# Reading the interface between a nanobody and a VOC domain protein

The target is a VOC domain-containing protein from Actinomycetota, possibly just one domain of it. The binder is a 118-residue nanobody, numbered sequentially along the chain rather than by an antibody scheme.

Target sequence: MKLQHVTVPIPHDGGDAARAFYGGLLGLEERDVLPALDPSRFIWFRVGGERELHLMLTDEPPPERPHFCLVTETLEEHAALRARLEGSGVATRDGTQLVGRLRFTCRDPFGNLIELAHLLD

Starting design: QVQLVESGGGLVQAGGSLRLSCAASRSDFRFYVMGWYRQAPGKQRELVADIFTDGGTKYADSVKGRFTIARDNAKNTAYLQMNSLKPEDTAVYYCNALNFKNGAEQLWGQGTQVTVSS

The predicted pose of the binder on its target:
Amino acid sequence: MKLQHVTVPIPHDGGDAARAFYGGLLGLEERDVLPALDPSRFIWFRVGGERELHLMLTDEPPPERPHFCLVTETLEEHAALRARLEGSGVATRDGTQLVGRLRFTCRDPFGNLIELAHLLD
Amino acid sequence: QVQLVESGGGLVQAGGSLRLSCAASRSDFRFYVMGWYRQAPGKQRELVADIFTDGGTKYADSVKGRFTIARDNAKNTAYLQMNSLKPEDTAVYYCNALNFKNGAEQLWGQGTQVTVSS
């Protein structure tokens, strides 16, 4: 089996901030929600071609510790992304050093925890 | 009071140029992602261009090669140079300022009309 998507909560009024963060700052491509779903309740982004990040507009608060990881294609992209996030006021935190992986964490505007990594090799 | 004031809109013939300005009042302007959005009648507001705090830019496909976004942090001003204007560029143009320091603080200007005649 393969991971096809993850879903994270955002507030009902969070759509503009979510698009600015995920679409603008992180550079993810937004895609249309499938026709059977209410497009006012979801925002979808492509991640790595066939995979997706789903944002669900809901009253549920973001979880504190559960998170997902996005990886960059190059080390240069990883460093540039961190600088862009910090320059825009997003706090970042180094993760525990792991062999073969550079990583830091941040939170989206609503509190969802995100790991950003570059896989060496 | 933090406000965004757009200027530079107007009527122009197709193929012409306009330069929009967005002046921010006293704020930490250098920490804001500055953007221009537009809304044509009967359409949703769409991103035109962003300029990030590090000077990186992002453009809508429809304006790439014709529009240039810039910022002057010393003057607290963002600019949109619009060249080779087409009737399809007719819209109200809004300045946007976005900072993630306290969640997502988003500020909007009142809008300036750009009309491109054929």

The nanobody sits against two helical stretches of the target and their neighboring loops. From its CDR2, Phe52 rests on the target's Gly24, Leu25 and Arg84, while Thr53 and Lys58 hydrogen-bond to the target backbone at Gly87 and Gly23, respectively.

From CDR3, Leu98 contacts the target's Ala20, and Ala104 its Pro109. The binder's Phe100 lies against a nonpolar patch formed by target residues Ala20, Phe21, Leu25, Val90 and Pro109, and shares a backbone hydrogen bond with target Ser88.

Every structure and outcome here is computed, and none is measured in an assay. Each trial mutates the best design so far, called the reference, and is compared with it.

## Trial 1: F52D and K101L

With F52D and K101L, the predicted interface is likely worse than the starting design's. No reliable pose emerges. Aspartate puts a small, charged group where a ring covered the target's Gly24, Leu25 and Arg84, while Lys101 only grazed target Ser88 and Gly89. Losing the ring is a plausible cause, but the two effects cannot be separated.

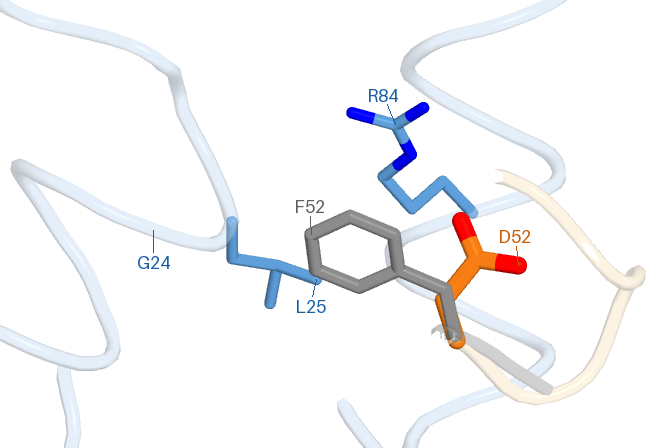
F52D near target Gly24, Leu25 and Arg84, overlaid on the earlier pose, with the old side chain gray, the new one orange and target residues blue. In every panel, a dashed line is a polar contact in that particular model; a bond that most other predictions lack is treated as absent in the text.

## Trial 2: K101P and Q106E

Carrying K101P and Q106E, the binder is expected to attach less firmly, and its placement becomes uncertain. Both original CDR3 residues make only slight contact. Proline may restrict the loop's backbone, or Glu106 may be repelled by the target's nearby Asp16.

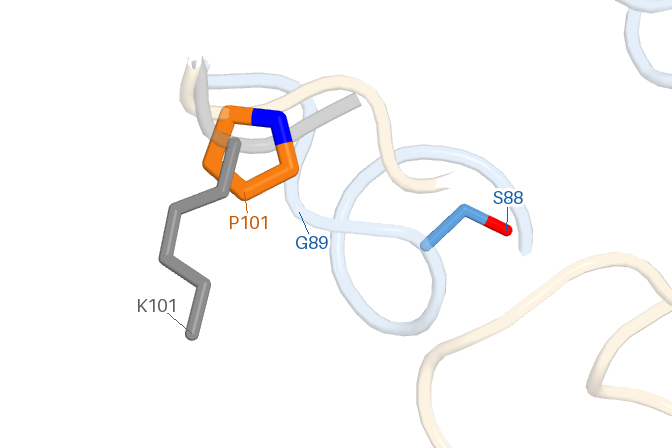
K101P with target Ser88 and Gly89.

## Trial 3: D54E

With D54E, predicted binding comes out stronger, and this variant becomes the reference. In CDR2, Asp54 only brushed the target's Arg84, whereas Glu54 lies against it and forms a salt bridge. The extra methylene may make that charge pairing easier. Elsewhere, the binder's Asn99 gains a hydrogen bond to the backbone of target Ser88, and Thr53 loses its bond to target Gly87.

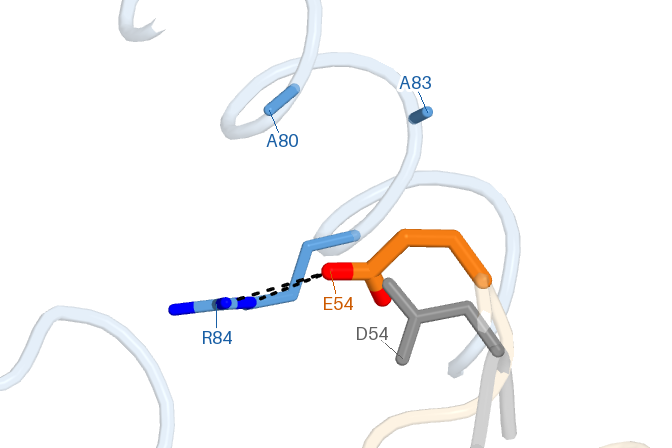
D54E with target Ala80, Ala83 and Arg84.

## Trial 4: T53W and N99D

Together, T53W and N99D yield a much looser binder in the prediction. No dependable pose is found. Thr53 sat against the target's Gly87 and Ser88, where tryptophan may be too bulky. Aspartate also lacks the amide NH₂ with which Asn99 can donate a hydrogen bond to that serine's backbone. Either could matter.

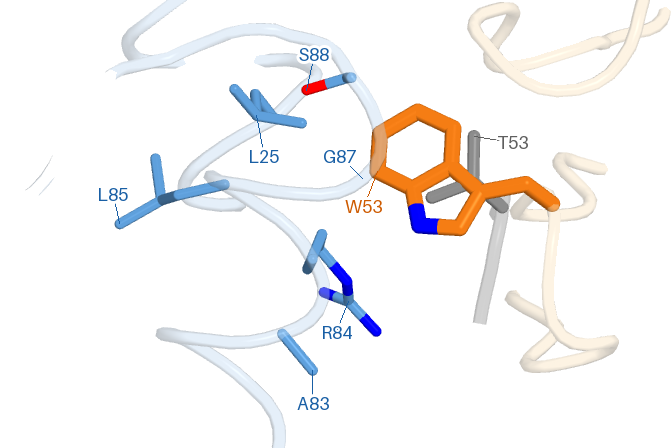
T53W overlaid on the earlier pose, with target Leu25, Ala83, Arg84, Leu85, Gly87 and Ser88.

## Trial 5: K101H

The model estimates that K101H leaves binding about the same, so the reference keeps its lysine. Histidine settles more closely on the target's Ser88 and Gly89 and hydrogen-bonds to the Ser88 backbone. Binder residues Glu54 and Lys58 also gain contacts, but Asn99 loses its hydrogen bond and Ala104 leaves target Pro109. The gains and losses may cancel.

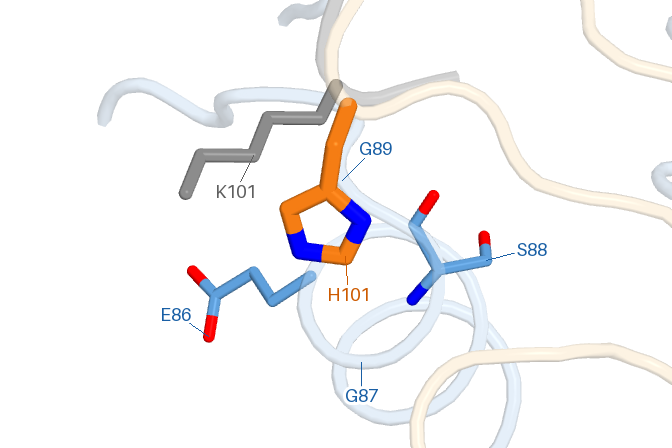
K101H with target Glu86, Gly87, Ser88 and Gly89.

## Trial 6: V33L

Incorporating V33L is predicted to reduce affinity. Val33, in CDR1, lightly touches the target's Leu25 and Ser88. A longer side chain might crowd the neighboring loops, but the variant has no trustworthy pose to show this.

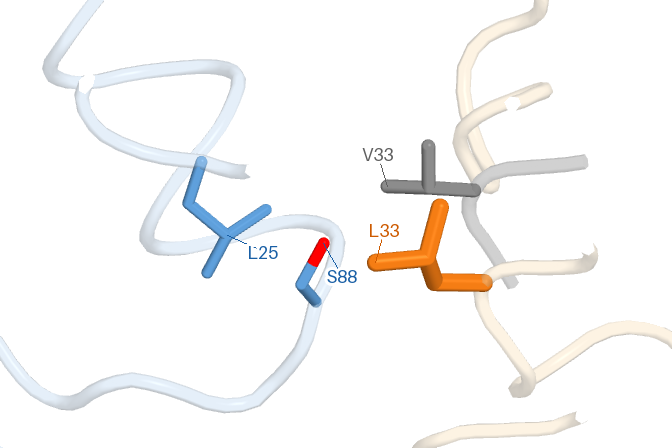
V33L with target Leu25 and Ser88.

## Trial 7: F100H

The predicted interface for F100H is far worse than the reference's. The binder can no longer be placed with confidence. Histidine keeps a ring but is smaller and more polar, which probably suits the greasy patch around the target's Phe21, Leu25 and Val90 poorly.

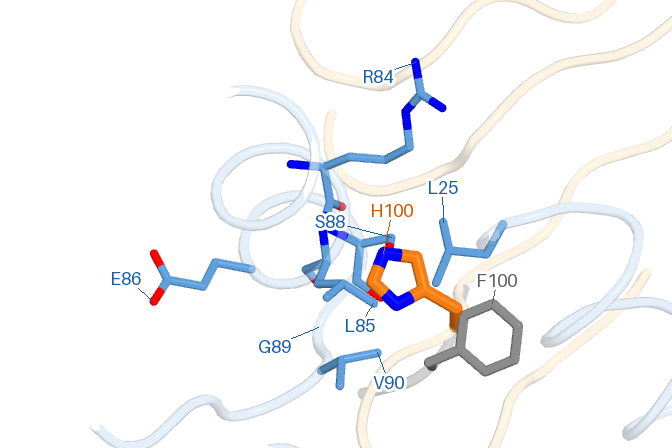
F100H overlaid on the earlier pose, with target Leu25, Arg84, Leu85, Glu86, Ser88, Gly89 and Val90.

## Trial 8: F100Y

Carrying F100Y, the binder is expected to hold the target less firmly. Tyrosine keeps most of the ring's contacts and adds a hydrogen bond to the backbone of target Phe21. However, it no longer packs against target Ala20, and the binder's Ala104 loses target Pro109. The new bond may not repay the cost of burying a hydroxyl.

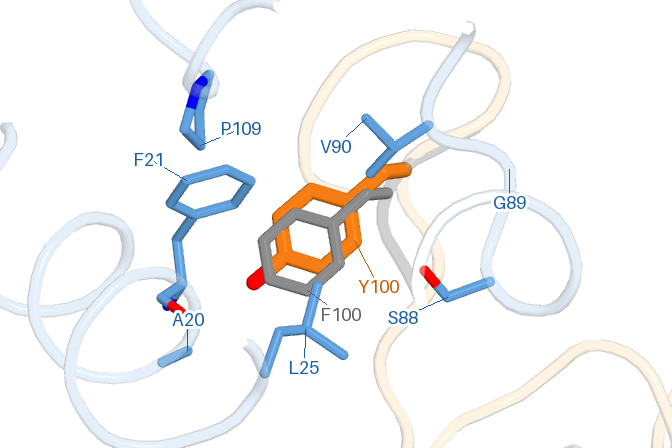
F100Y with target Ala20, Phe21, Leu25, Ser88, Gly89, Val90 and Pro109.

## Trial 9: L98I and A104F

With L98I and A104F, computed binding comes out much stronger, and both mutations enter the reference. Ile98 contacts the target's Ala20, as leucine did. Ala104 touched target Ala17 and Pro109, whereas Phe104 spreads over the helix at Asp16, Ala17 and Ala20. Small alanines leave room for a ring to lie close, a plausible source of the gain, though neither mutation is tested alone. The binder's Asn99 loses its hydrogen bond.

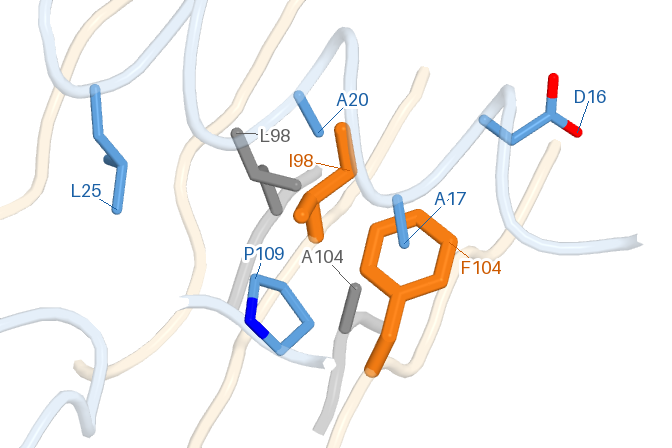
A104F and L98I with target Asp16, Ala17, Ala20, Leu25 and Pro109.

## Trial 10: F52Y

Applied to this reference, F52Y yields a looser binder in the model. Tyrosine still covers the target's Gly24, Leu25 and Arg84 and adds a hydrogen bond to the Gly24 backbone. The contacts do not explain the decline, although stripping water from a hydroxyl has a cost.

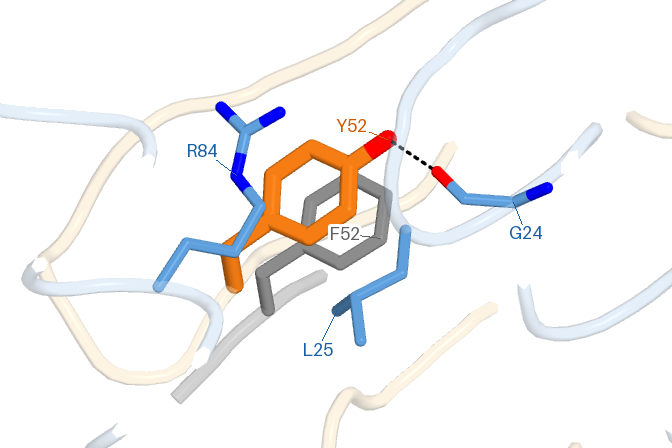
F52Y with target Gly24, Leu25 and Arg84.

## Trial 11: G56Y and F104L

The model estimates that G56Y and F104L greatly diminish binding. It finds no convincing pose. Tyrosine adds bulk to CDR2 where glycine just reached the target's Arg84, and leucine removes the flat ring lying on target Asp16, Ala17 and Ala20. Either or both could be responsible.

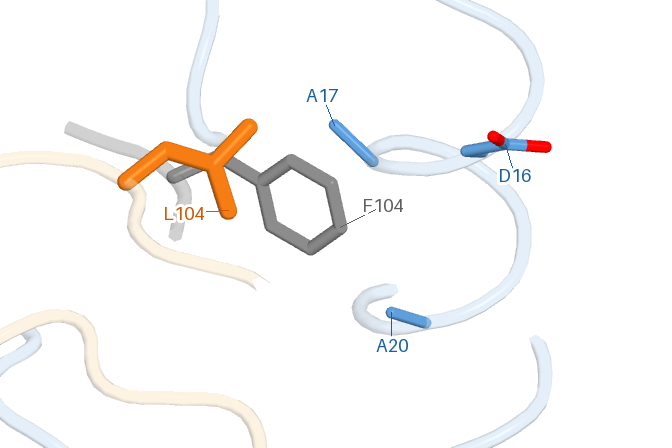
F104L overlaid on the earlier pose, with target Asp16, Ala17 and Ala20.

## Trial 12: F100Y

Incorporating F100Y, now alongside Ile98 and Phe104, is again predicted to reduce affinity. Tyrosine hydrogen-bonds to the target backbone at both Ala20 and Phe21, but once more gives up packing on Ala20. The same result in two backgrounds suggests that this patch prefers a purely nonpolar ring.

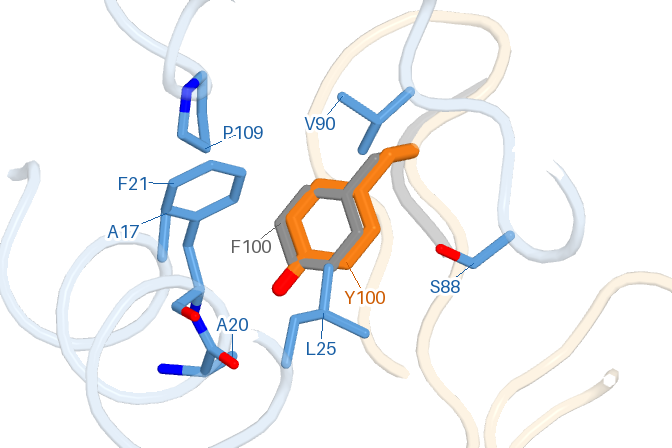
F100Y with target Ala17, Ala20, Phe21, Leu25, Ser88, Val90 and Pro109.

## Trial 13: K101S

The predicted interface for K101S is likely better than the reference's, and the mutation is carried forward. Serine, like lysine, only skims the target's Ser88 and Gly89, so its own contacts do not explain the gain. The binder's Asn99 regains its hydrogen bond to the Ser88 backbone, hinting at an indirect effect on how CDR3 sits.

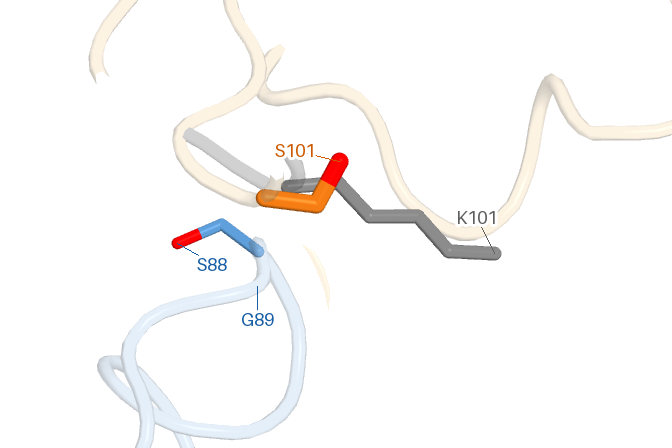
K101S with target Ser88 and Gly89.

## Trial 14: F100L

Carrying F100L, the binder is expected to attach far less firmly, and no reliable pose remains. Leucine is nonpolar, but probably cannot span the target's patch from Ala20 to Val90 and Pro109 as the ring does. Taken with histidine and tyrosine, this suggests that both shape and hydrophobicity matter.

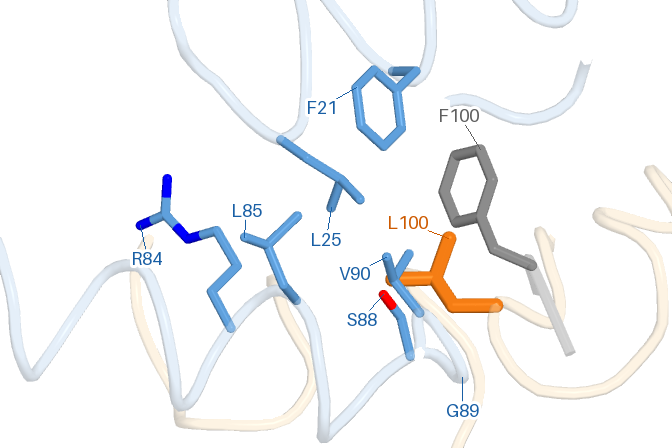
F100L overlaid on the earlier pose, with target Phe21, Leu25, Arg84, Leu85, Ser88, Gly89 and Val90.

## Trial 15: N99R and F104A

With N99R and F104A, predicted binding comes out much weaker. Arg99 makes only glancing contact with the target's Ser88, losing asparagine's hydrogen bond. Ala104 touches target Pro109 and gives up the ring's contacts with Asp16, Ala17 and Ala20. Both losses may contribute.

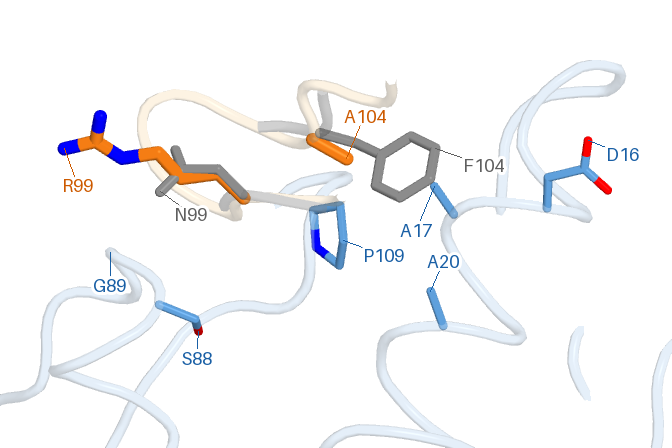
F104A and N99R with target Asp16, Ala17, Ala20, Ser88, Gly89 and Pro109.

## Trial 16: E54D and F104A

Restoring two starting residues, E54D and F104A yield a much looser binder in the prediction. Asp54 keeps the salt bridge to the target's Arg84, so that pairing does not require glutamate. Ala104 again trades the target helix for Pro109, while the binder's Ile98 loses its packing and Asn99 its hydrogen bond. New contacts from binder residues Thr53 and Lys58 do not compensate. The pattern points toward the missing ring without isolating it.

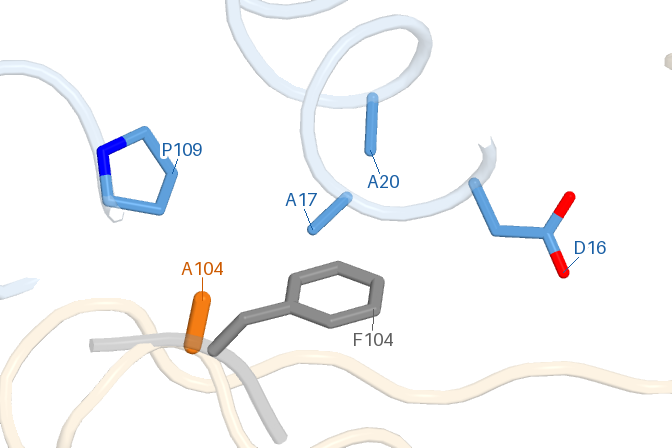
F104A with target Asp16, Ala17, Ala20 and Pro109.

## Trial 17: T53N

The model estimates that T53N sharply diminishes binding. Asparagine gains a hydrogen bond to the backbone of target Gly87 and still rests on that residue, but loses threonine's packing against Ser88. Threonine's compact, branched shape may fit better, though the contacts hardly account for so large a drop.

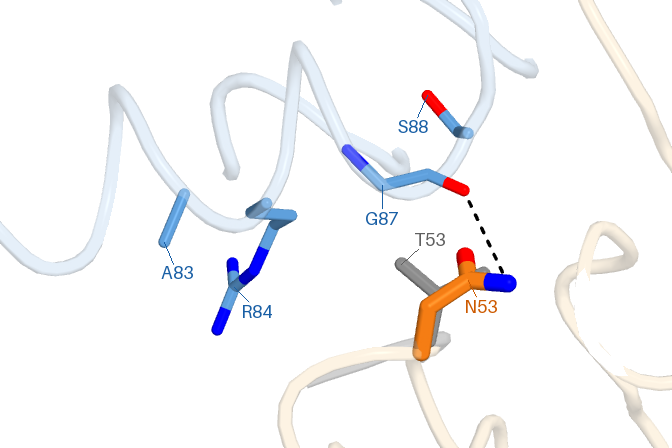
T53N with target Ala83, Arg84, Gly87 and Ser88.

## The resulting design

The best design overall comes from trial 13 and carries D54E, L98I, K101S and A104F. Its predicted binding is far better than the starting design's, and its modelled interface is moderately confident.

Final sequence: QVQLVESGGGLVQAGGSLRLSCAASRSDFRFYVMGWYRQAPGKQRELVADIFTEGGTKYADSVKGRFTIARDNAKNTAYLQMNSLKPEDTAVYYCNAINFSNGFEQLWGQGTQVTVSS

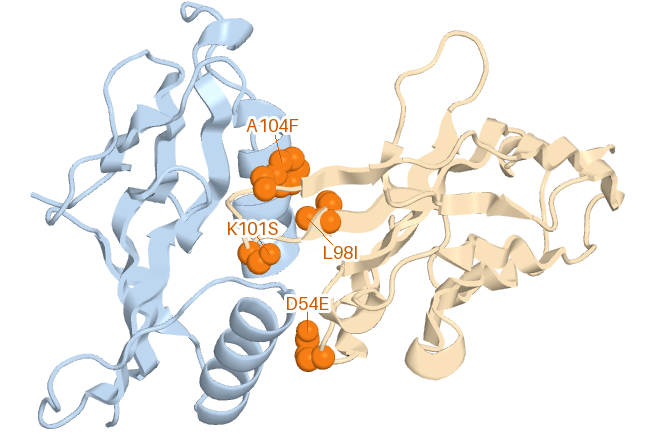
The final complex, with the target pale blue, the binder pale orange and side chains that differ from the start shown as orange spheres.

## What this target wants from a binder

The predictions favor three phenylalanines on the binder. Phe100 has the clearest support, filling the target's nonpolar patch around Phe21, Leu25 and Val90 better than histidine, leucine or tyrosine. Phe52 covers target Gly24, Leu25 and Arg84. Phe104, with Ile98 nearby, lies on the target's alanine-rich helix, although its evidence comes only from paired mutations.

Around these rings, the predictions favor the binder's Glu54 opposite target Arg84, a compact Thr53 against target Gly87 and Ser88, and serine at 101. The binder's Asn99 and Lys58 supply hydrogen bonds to the target backbone.

They argue against shrinking the rings, adding hydroxyls at binder positions 52 and 100, or enlarging Val33 and Thr53. Above all, they warn against trading nonpolar fit for an extra hydrogen bond: F52Y, F100Y and T53N each add such bonding, and each is predicted to bind worse.